The target, a SnoaL-like polyketide cyclase from Actinomycetes: MNTTTRSTNQATYQRLYDAIGSRDLGQIARTVDELFHPDAVFHGGPPDAESAGAAVKTAWTMLLKAFPDISVTVEDTIAEADKVVFRNTVTGTHRGDYRGLPATGKKINYSEMFIIRFADGKVAEGWGIVDLYSQLQQLGVRS

The starting minibinder: SDPADEDLIRRALKVFPQLHGYQLKGAKVVLESMKRYSSDDGIELILYVKLTFNDGDTIKTRYYKIIATRDKDGDIEFDIDQIEEQ

The site consists mostly of two target loops. One runs through Asp97, Arg99, Gly100, Leu101 and Pro102; the other through Gly140, Val141 and Arg142, just past a helix bearing Leu136. The binder meets them with its first helix and fourth strand.

All structures and outcomes here come from computation, not from measured binding. Each variant makes swaps in the binder and is compared with the best design so far; swaps are carried forward only where stated.

## Variant 1: R11N and F78Y

Q: Binder Arg11, in the first helix, forms a salt bridge with target Asp97, hydrogen-bonds to Gly100's backbone and packs against Gly100 and Pro102. Binder Phe78, in the fourth strand, rests on target Leu101 and Val141 and pairs backbones with Gly140 and Arg142. Do R11N and F78Y improve predicted binding?

A: No, predicted binding declines. Tyr78 keeps the old contacts, but Asn11 touches only Pro102, and binder Lys14 and Ile76 lose their packing against target Arg99 and Pro102. Short, neutral asparagine cannot form the salt bridge, a likely cost, though the tyrosine may also contribute.

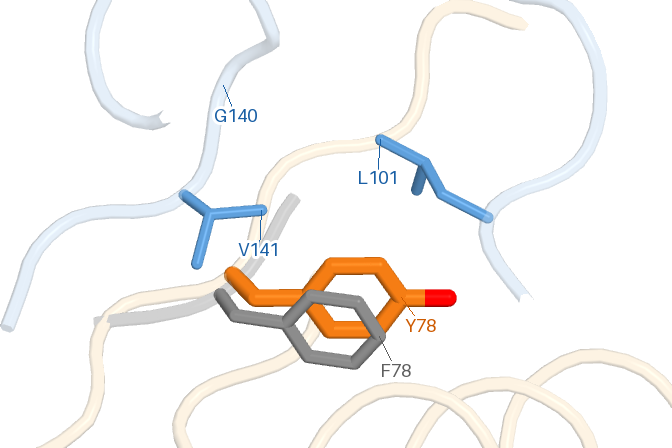
F78Y beside target Leu101, Gly140 and Val141, with the old side chain gray, the new one orange and target residues blue. Here and below, any dashes link polar atoms that lie close in one sampled model; the text counts only contacts that most of the models share.

## Variant 2: M34S and I59T

Q: Binder Met34 and Ile59, in the first and third strands, have no steady target contact. Is M34S with I59T a predicted gain, loss or neutral change?

A: A predicted gain, and both swaps are carried forward. Neither smaller, polar replacement makes steady contact, so the interface does not explain the gain, and neither swap can be credited alone.

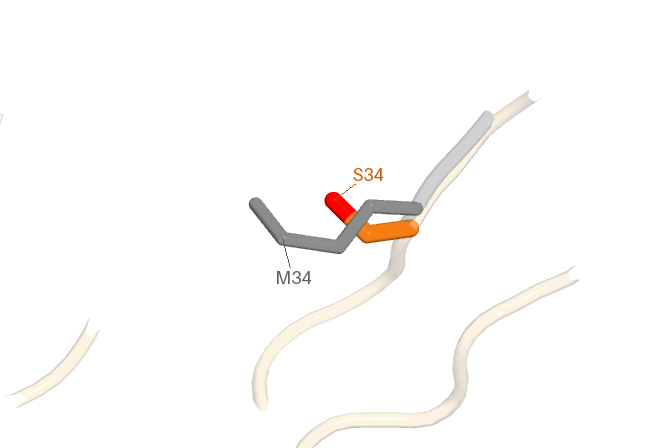
M34S, with no target residue near enough to draw.

## Variant 3: D79L

Q: Binder Asp79, in the fourth strand, forms a salt bridge with target Arg142. Does D79L enhance predicted binding?

A: No, predicted binding is essentially unaltered. Leu79 packs against Arg142, whose long side chain offers nonpolar surface as well as charge. That packing may offset the lost bridge.

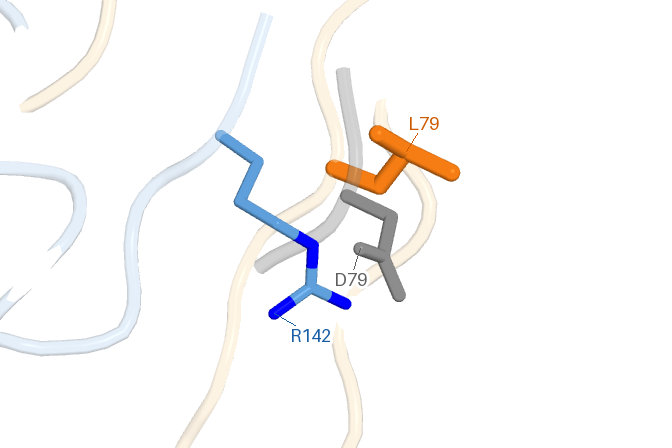
D79L beside target Arg142.

## Variant 4: V15I and E77D

Q: Binder Val15, in the first helix, nestles against target Gly100, Leu101 and Val141. Binder Glu77, in the fourth strand, forms salt bridges with target Lys106 and Arg142. How would V15I and E77D change the interaction?

A: They are predicted to weaken it. Ile15 trades Gly100 for Arg99, while Asp77 loses both bridges and just rests against Gly140. Aspartate's shorter reach is a plausible cause, though both swaps could matter.

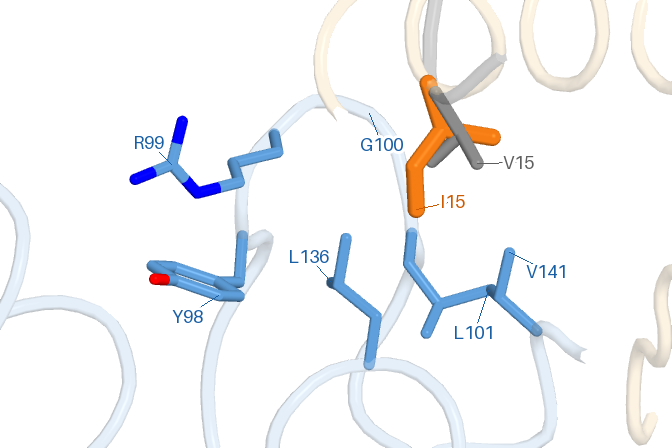
V15I among target Arg99, Gly100, Leu101, Leu136 and Val141.

## Variant 5: L19W and I80Y

Q: Binder Leu19, in the first helix, packs against target Leu136 and Val141. Binder Ile80, in the fourth strand, pairs backbones with target Arg142. If the budget covers only predicted improvements, does L19W with I80Y qualify?

A: It doesn't; predicted binding falls sharply. Tyr80 keeps the backbone bond and meets Val141, but Trp19 leaves leucine's partners and merely grazes target Leu132. The large rings may fit poorly, at either position or both.

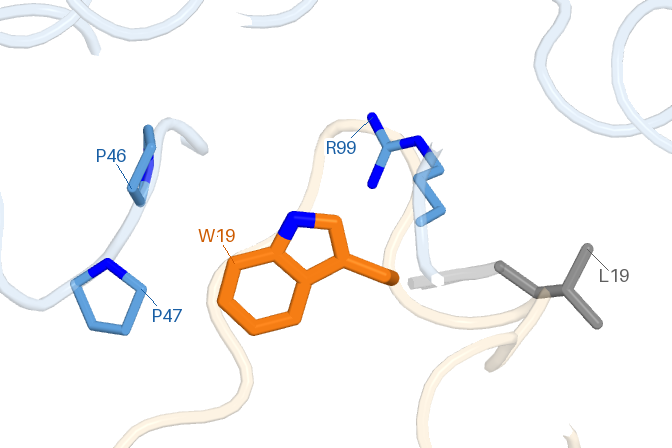
L19W near target Pro46, Pro47 and Arg99, with the old binder laid onto the new pose.

## Variant 6: L19R and D79M

Q: Binder Leu19 lies against target Leu136 and Val141, and binder Asp79 bridges to target Arg142. Is predicted binding improved by L19R and D79M?

A: No, predicted binding declines steeply, and the model finds no reliable placement for the binder. Since position 79 tolerates leucine, the likelier cause is arginine's charge against a nonpolar patch.

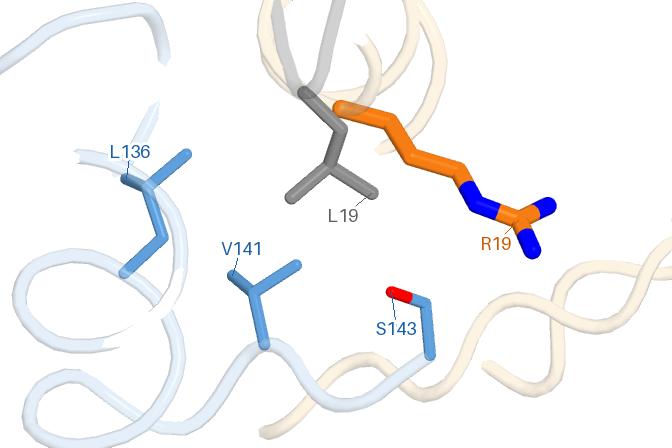
L19R near target Leu136, Val141 and Ser143, laid onto the earlier design's pose.

## Variant 7: V15P and L19F

Q: Binder Val15 and Leu19, a helical turn apart, together cover target Gly100, Leu101, Leu136 and Val141. Should V15P with L19F be labelled a predicted gain, loss or neutral change?

A: A large predicted loss, with no trustworthy model of the complex. Proline lacks the backbone hydrogen a helix needs, and phenylalanine is bulkier than leucine. Either could disrupt this face.

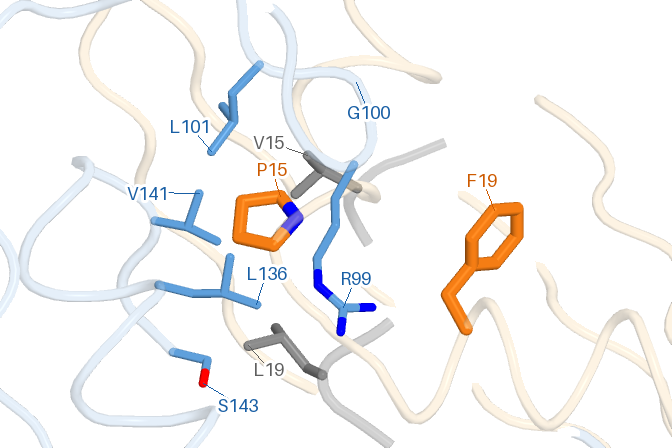
V15P and L19F near target Gly100, Leu101, Leu136 and Val141, laid onto the earlier design's pose.

## Variant 8: E77D

Q: Binder Glu77 reaches both Lys106 and Arg142 on the target. Is predicted binding enhanced by E77D alone?

A: No, predicted binding is diminished. Asp77 keeps the bridge to Arg142 but loses Lys106. The charge is the same, so the shorter side chain is probably responsible. This swap could also account for the decline in variant 4.

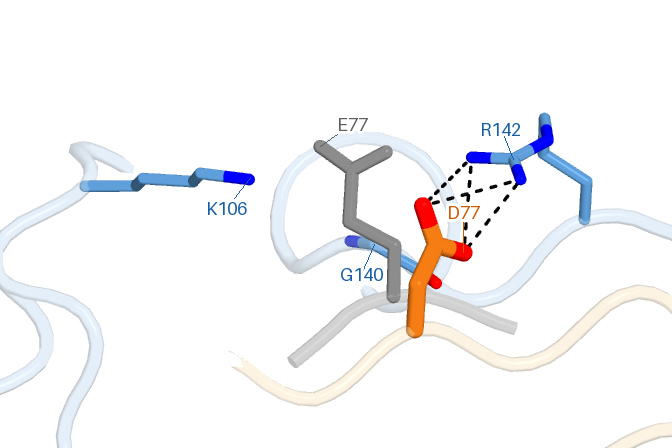
E77D with target Lys106, Gly140 and Arg142.

## Variant 9: R11Q and F78N

Q: Binder Arg11 holds target Asp97, Gly100 and Pro102, while binder Phe78 covers target Leu101 and Val141. What would R11Q and F78N do to the interaction?

A: They are expected to weaken it greatly, and the binder's position becomes uncertain. Glutamine removes a charge and asparagine replaces a nonpolar ring with a small polar group, so both contact patches may suffer.

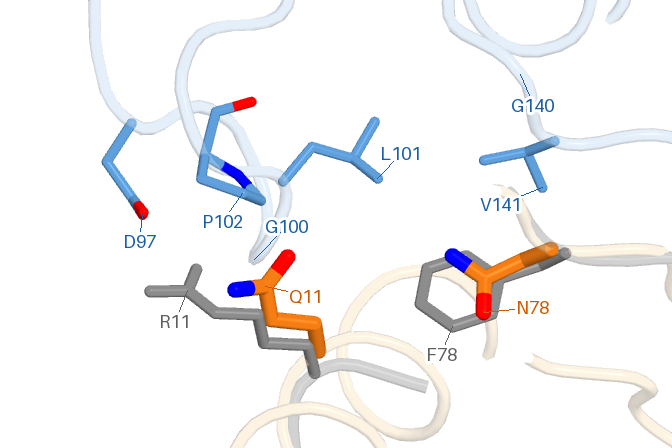
R11Q and F78N near target Asp97, Leu101, Pro102 and Val141, laid onto the earlier design's pose.

## Variant 10: R11S and F78Y

Q: Binder Arg11 bridges to target Asp97 and touches Gly100 and Pro102; binder Phe78 sits on target Leu101 and Val141. Does R11S with F78Y make the cut as a predicted improvement?

A: It doesn't; predicted binding goes down. Ser11 keeps only the hydrogen bond to Gly100. As in variant 1, Tyr78 preserves its contacts while binder Lys14 and Ile76 lose packing. The missing arginine is again suspect, but both variants also share the tyrosine.

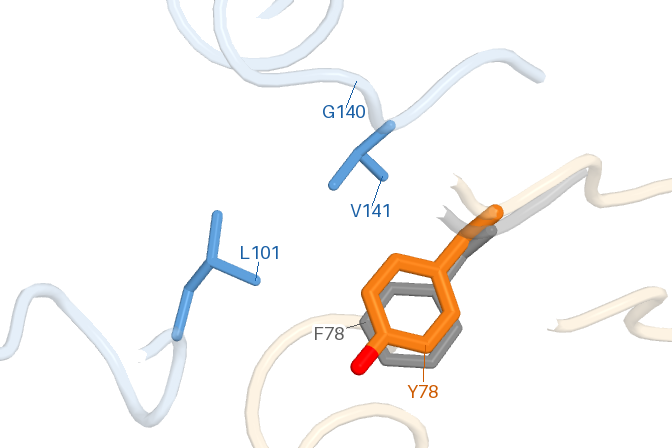
F78Y beside target Leu101, Gly140 and Val141.

## Variant 11: R11E and F78L

Q: Binder Arg11 pairs with the target's acidic Asp97, and binder Phe78 lies over target Leu101 and Val141. Do R11E and F78L improve on the best design so far?

A: No, predicted binding declines severely, and no dependable pose emerges. Glutamate would likely repel Asp97, and leucine may cover less surface than the ring did. The two effects cannot be separated.

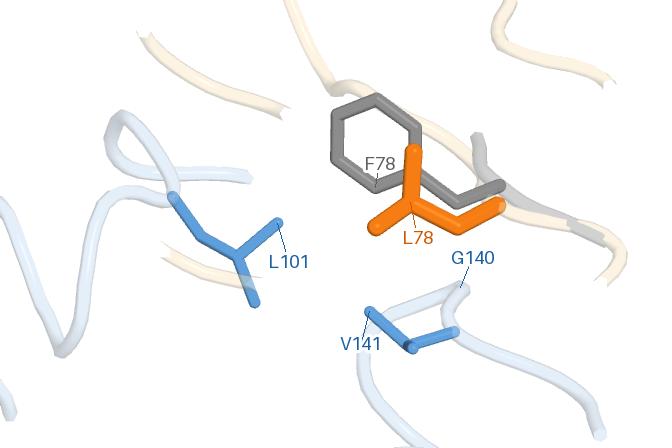
F78L near target Leu101, Gly140 and Val141, laid onto the earlier design's pose.

## Variant 12: V15Q

Q: Binder Val15 packs against target Gly100, Leu101 and Val141. Is V15Q a predicted gain, loss or neutral change?

A: A large predicted loss, leaving the binder without a convincing placement. This swap alone is enough, probably because it pushes a longer, polar side chain into a snug nonpolar spot.

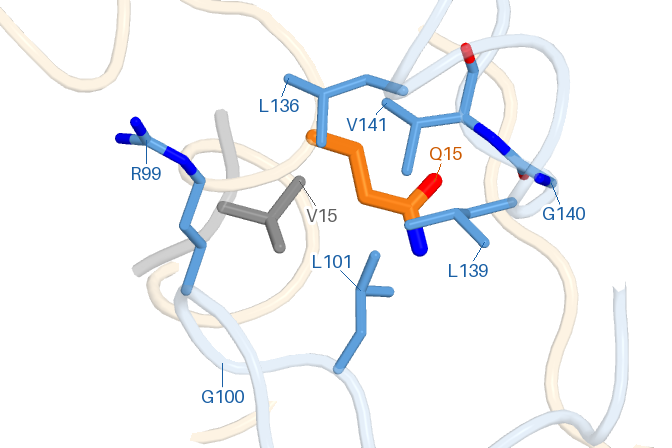
V15Q near target Gly100, Leu101, Leu136 and Val141, laid onto the earlier design's pose.

## Variant 13: Q18S

Q: Binder Gln18, in the first helix, packs against target Arg99 and hydrogen-bonds to it, backbone included. Does Q18S enhance predicted binding?

A: Yes, predicted binding is enhanced, and Ser18 is carried forward. It still touches and hydrogen-bonds to Arg99, though no longer to the backbone. Binder Val15 gains a backbone bond with Arg99 and shifts from target Gly100 and Leu101 to Leu136. Binder His20 gains a hydrogen bond to target Ser143, while binder Glu77 lets go of Lys106. The smaller serine may let the helix settle closer.

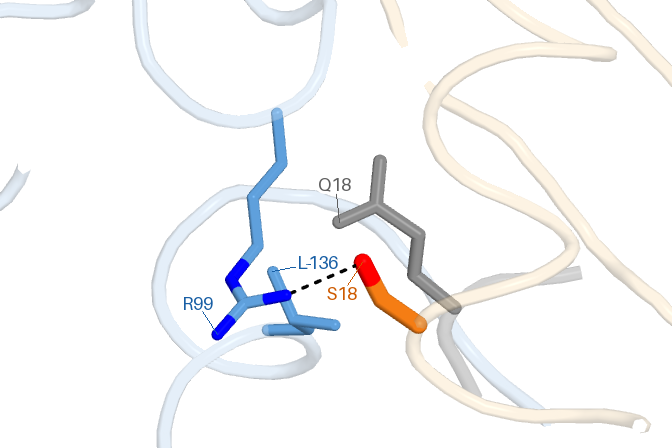
Q18S with target Arg99 and Leu136.

## Variant 14: R10K

Q: Binder Arg10, in the first helix, makes no steady target contact. How would R10K affect the interaction?

A: It is predicted to change little. Lys10 keeps the charge and likewise stays clear of the target. A bridge from binder Glu77 to target Arg142, absent in the best design so far, returns without evident benefit.

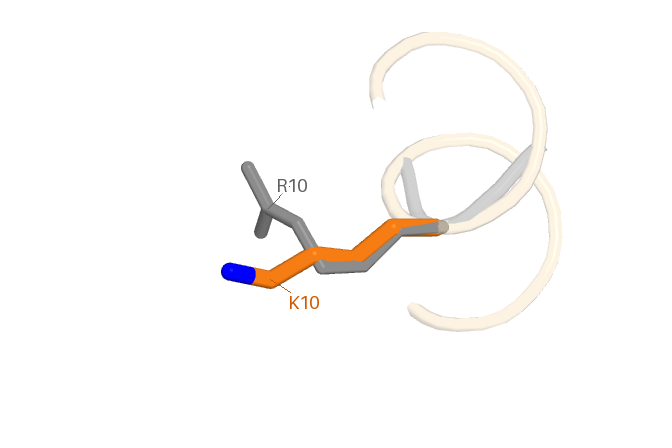
R10K, with no target residue near enough to draw.

## Variant 15: H20M

Q: Binder His20, in the loop after the first helix, hydrogen-bonds to target Ser143. With funds only for predicted improvements, does H20M qualify?

A: It doesn't; predicted binding drops. Met20 has no steady contact. Binder Tyr22 now meets target Pro47, and binder Glu77 regains both bridges, but these apparently fail to make up for histidine's hydrogen bond.

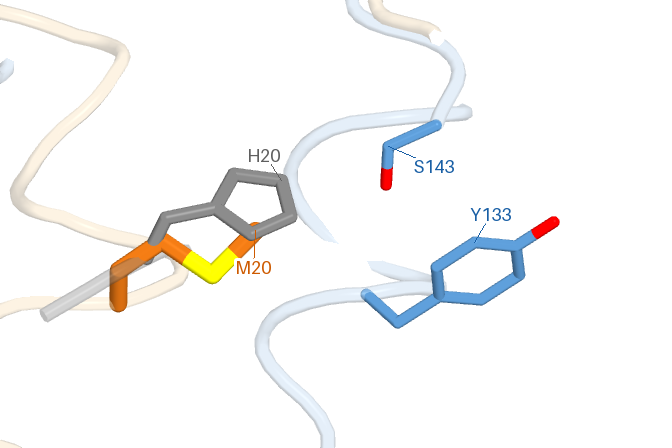
H20M near target Tyr133 and Ser143.

## Variant 16: L24K and I43V

Q: Binder Leu24, in a loop, and Ile43, in the second strand, lack steady target contacts. Do L24K and I43V improve predicted binding?

A: No, predicted binding declines. Neither replacement engages the target steadily, and binder Val15 and Glu77 even regain target Leu101 and Lys106. The contacts do not explain the loss; altered packing within the binder is one possibility.

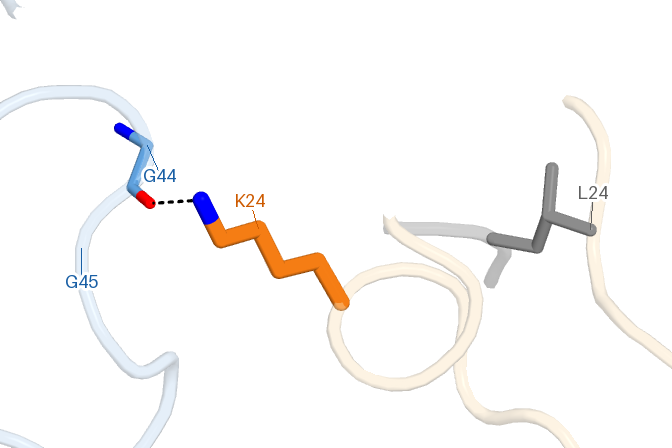
L24K near target Gly44 and Gly45, with the old binder laid onto the new pose.

## Variant 17: Y48I

Q: Binder Tyr48, in the second strand, has no lasting contact with the target. Is Y48I a predicted gain, loss or neutral change?

A: Neutral, by prediction. Ile48 also stays off the interface, and its branched side chain generally suits a strand.

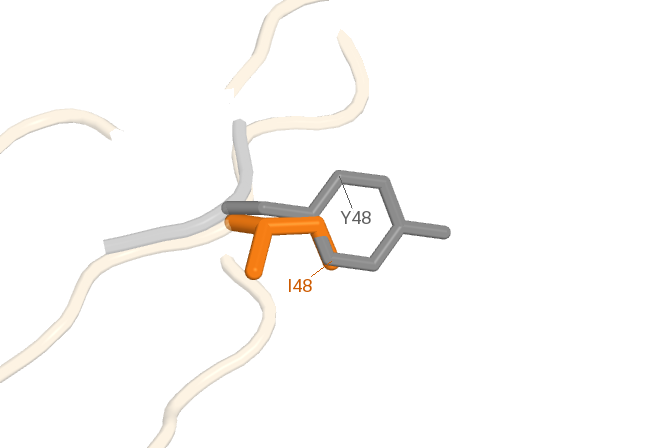
Y48I, with no target residue near enough to draw.

## Variant 18: Y22E and I76L

Q: Binder Tyr22, in a loop, brushes target Gly44 and Pro47. Binder Ile76, in the fourth strand, rests on target Pro102. Is predicted binding enhanced by Y22E and I76L?

A: No, predicted binding is greatly diminished. Leu76 keeps Pro102, and Glu22 forms a salt bridge with target Arg99. However, binder Lys14, Val15 and Ile80 lose packing against target Arg99, Leu136 and Ser143 respectively, though Val15 regains Leu101. The new bridge may pull the interface askew, but neither swap is tested alone.

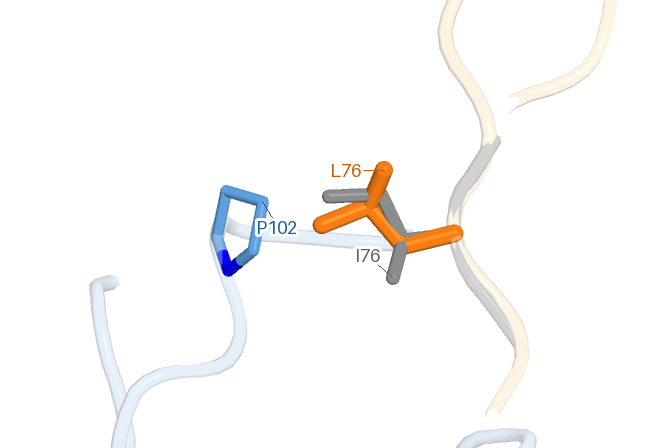
I76L beside target Pro102.

## Variant 19: I80V

Q: Binder Ile80 pairs backbones with target Arg142 and now also packs against Ser143. How would I80V change the interaction?

A: It is predicted to weaken it greatly. Val80 keeps the backbone bond but loses Ser143, as does binder His20. Binder Val15 shifts from target Leu136 to Leu101, while binder Leu19 and Glu77 pick up target Val141 and Lys106. Isoleucine's extra carbon may help hold the target's tail in place.

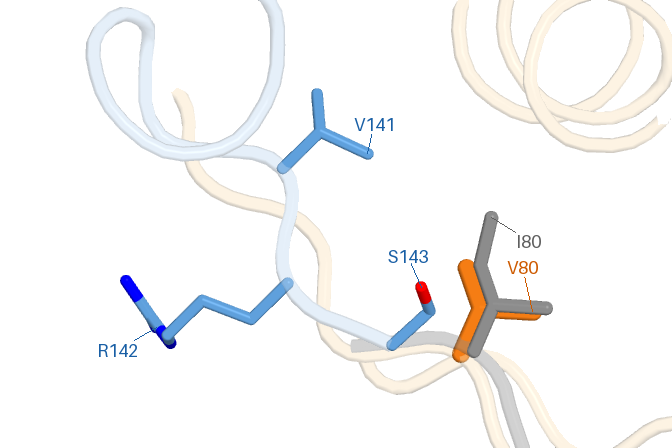
I80V with target Val141, Arg142 and Ser143.

## What this target wants

The best design overall is variant 13, carrying M34S, I59T and Q18S. It has a confidently modelled interface and is predicted to bind far better than the start.

Its sequence: SDPADEDLIRRALKVFPSLHGYQLKGAKVVLESSKRYSSDDGIELILYVKLTFNDGDTTKTRYYKIIATRDKDGDIEFDIDQIEEQ

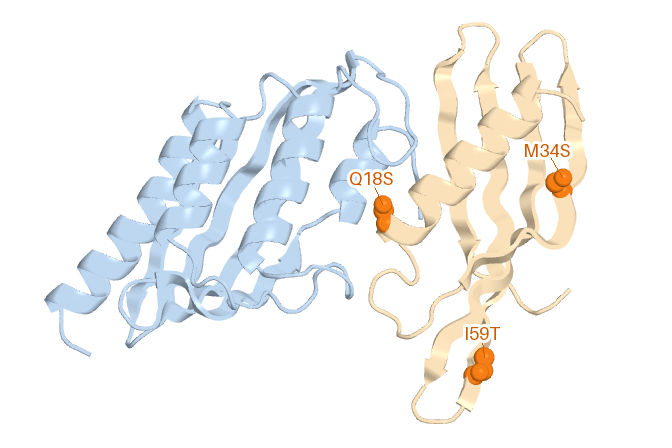
The final complex, with the target pale blue, the binder pale orange and side chains that differ from the start as orange spheres.

On the binder's helix, the predictions favor compact nonpolar side chains: Val15 against target Leu136 and Val141, and Leu19 against target Tyr133 and Leu136. Around these they favor small, polar Ser18 beside target Arg99 and hydrogen-bonding His20 beside target Ser143. Binder Arg11 appears to suit target Asp97, although it is only ever swapped together with Phe78.

On the binder's fourth strand, the predictions favor backbone pairing with target Gly140 and Arg142, Phe78 over target Leu101 and Val141, and isoleucine at 80. Position 79 accepts aspartate or leucine. Glutamate is preferred to aspartate at 77, even though its bridges are not steady in the final design.

The predictions argue against glutamine at binder position 15, methionine at 20 and valine at 80. Paired swaps also caution against proline at 15, bulk or charge at 19, and losing the positive charge at 11 or the ring at 78.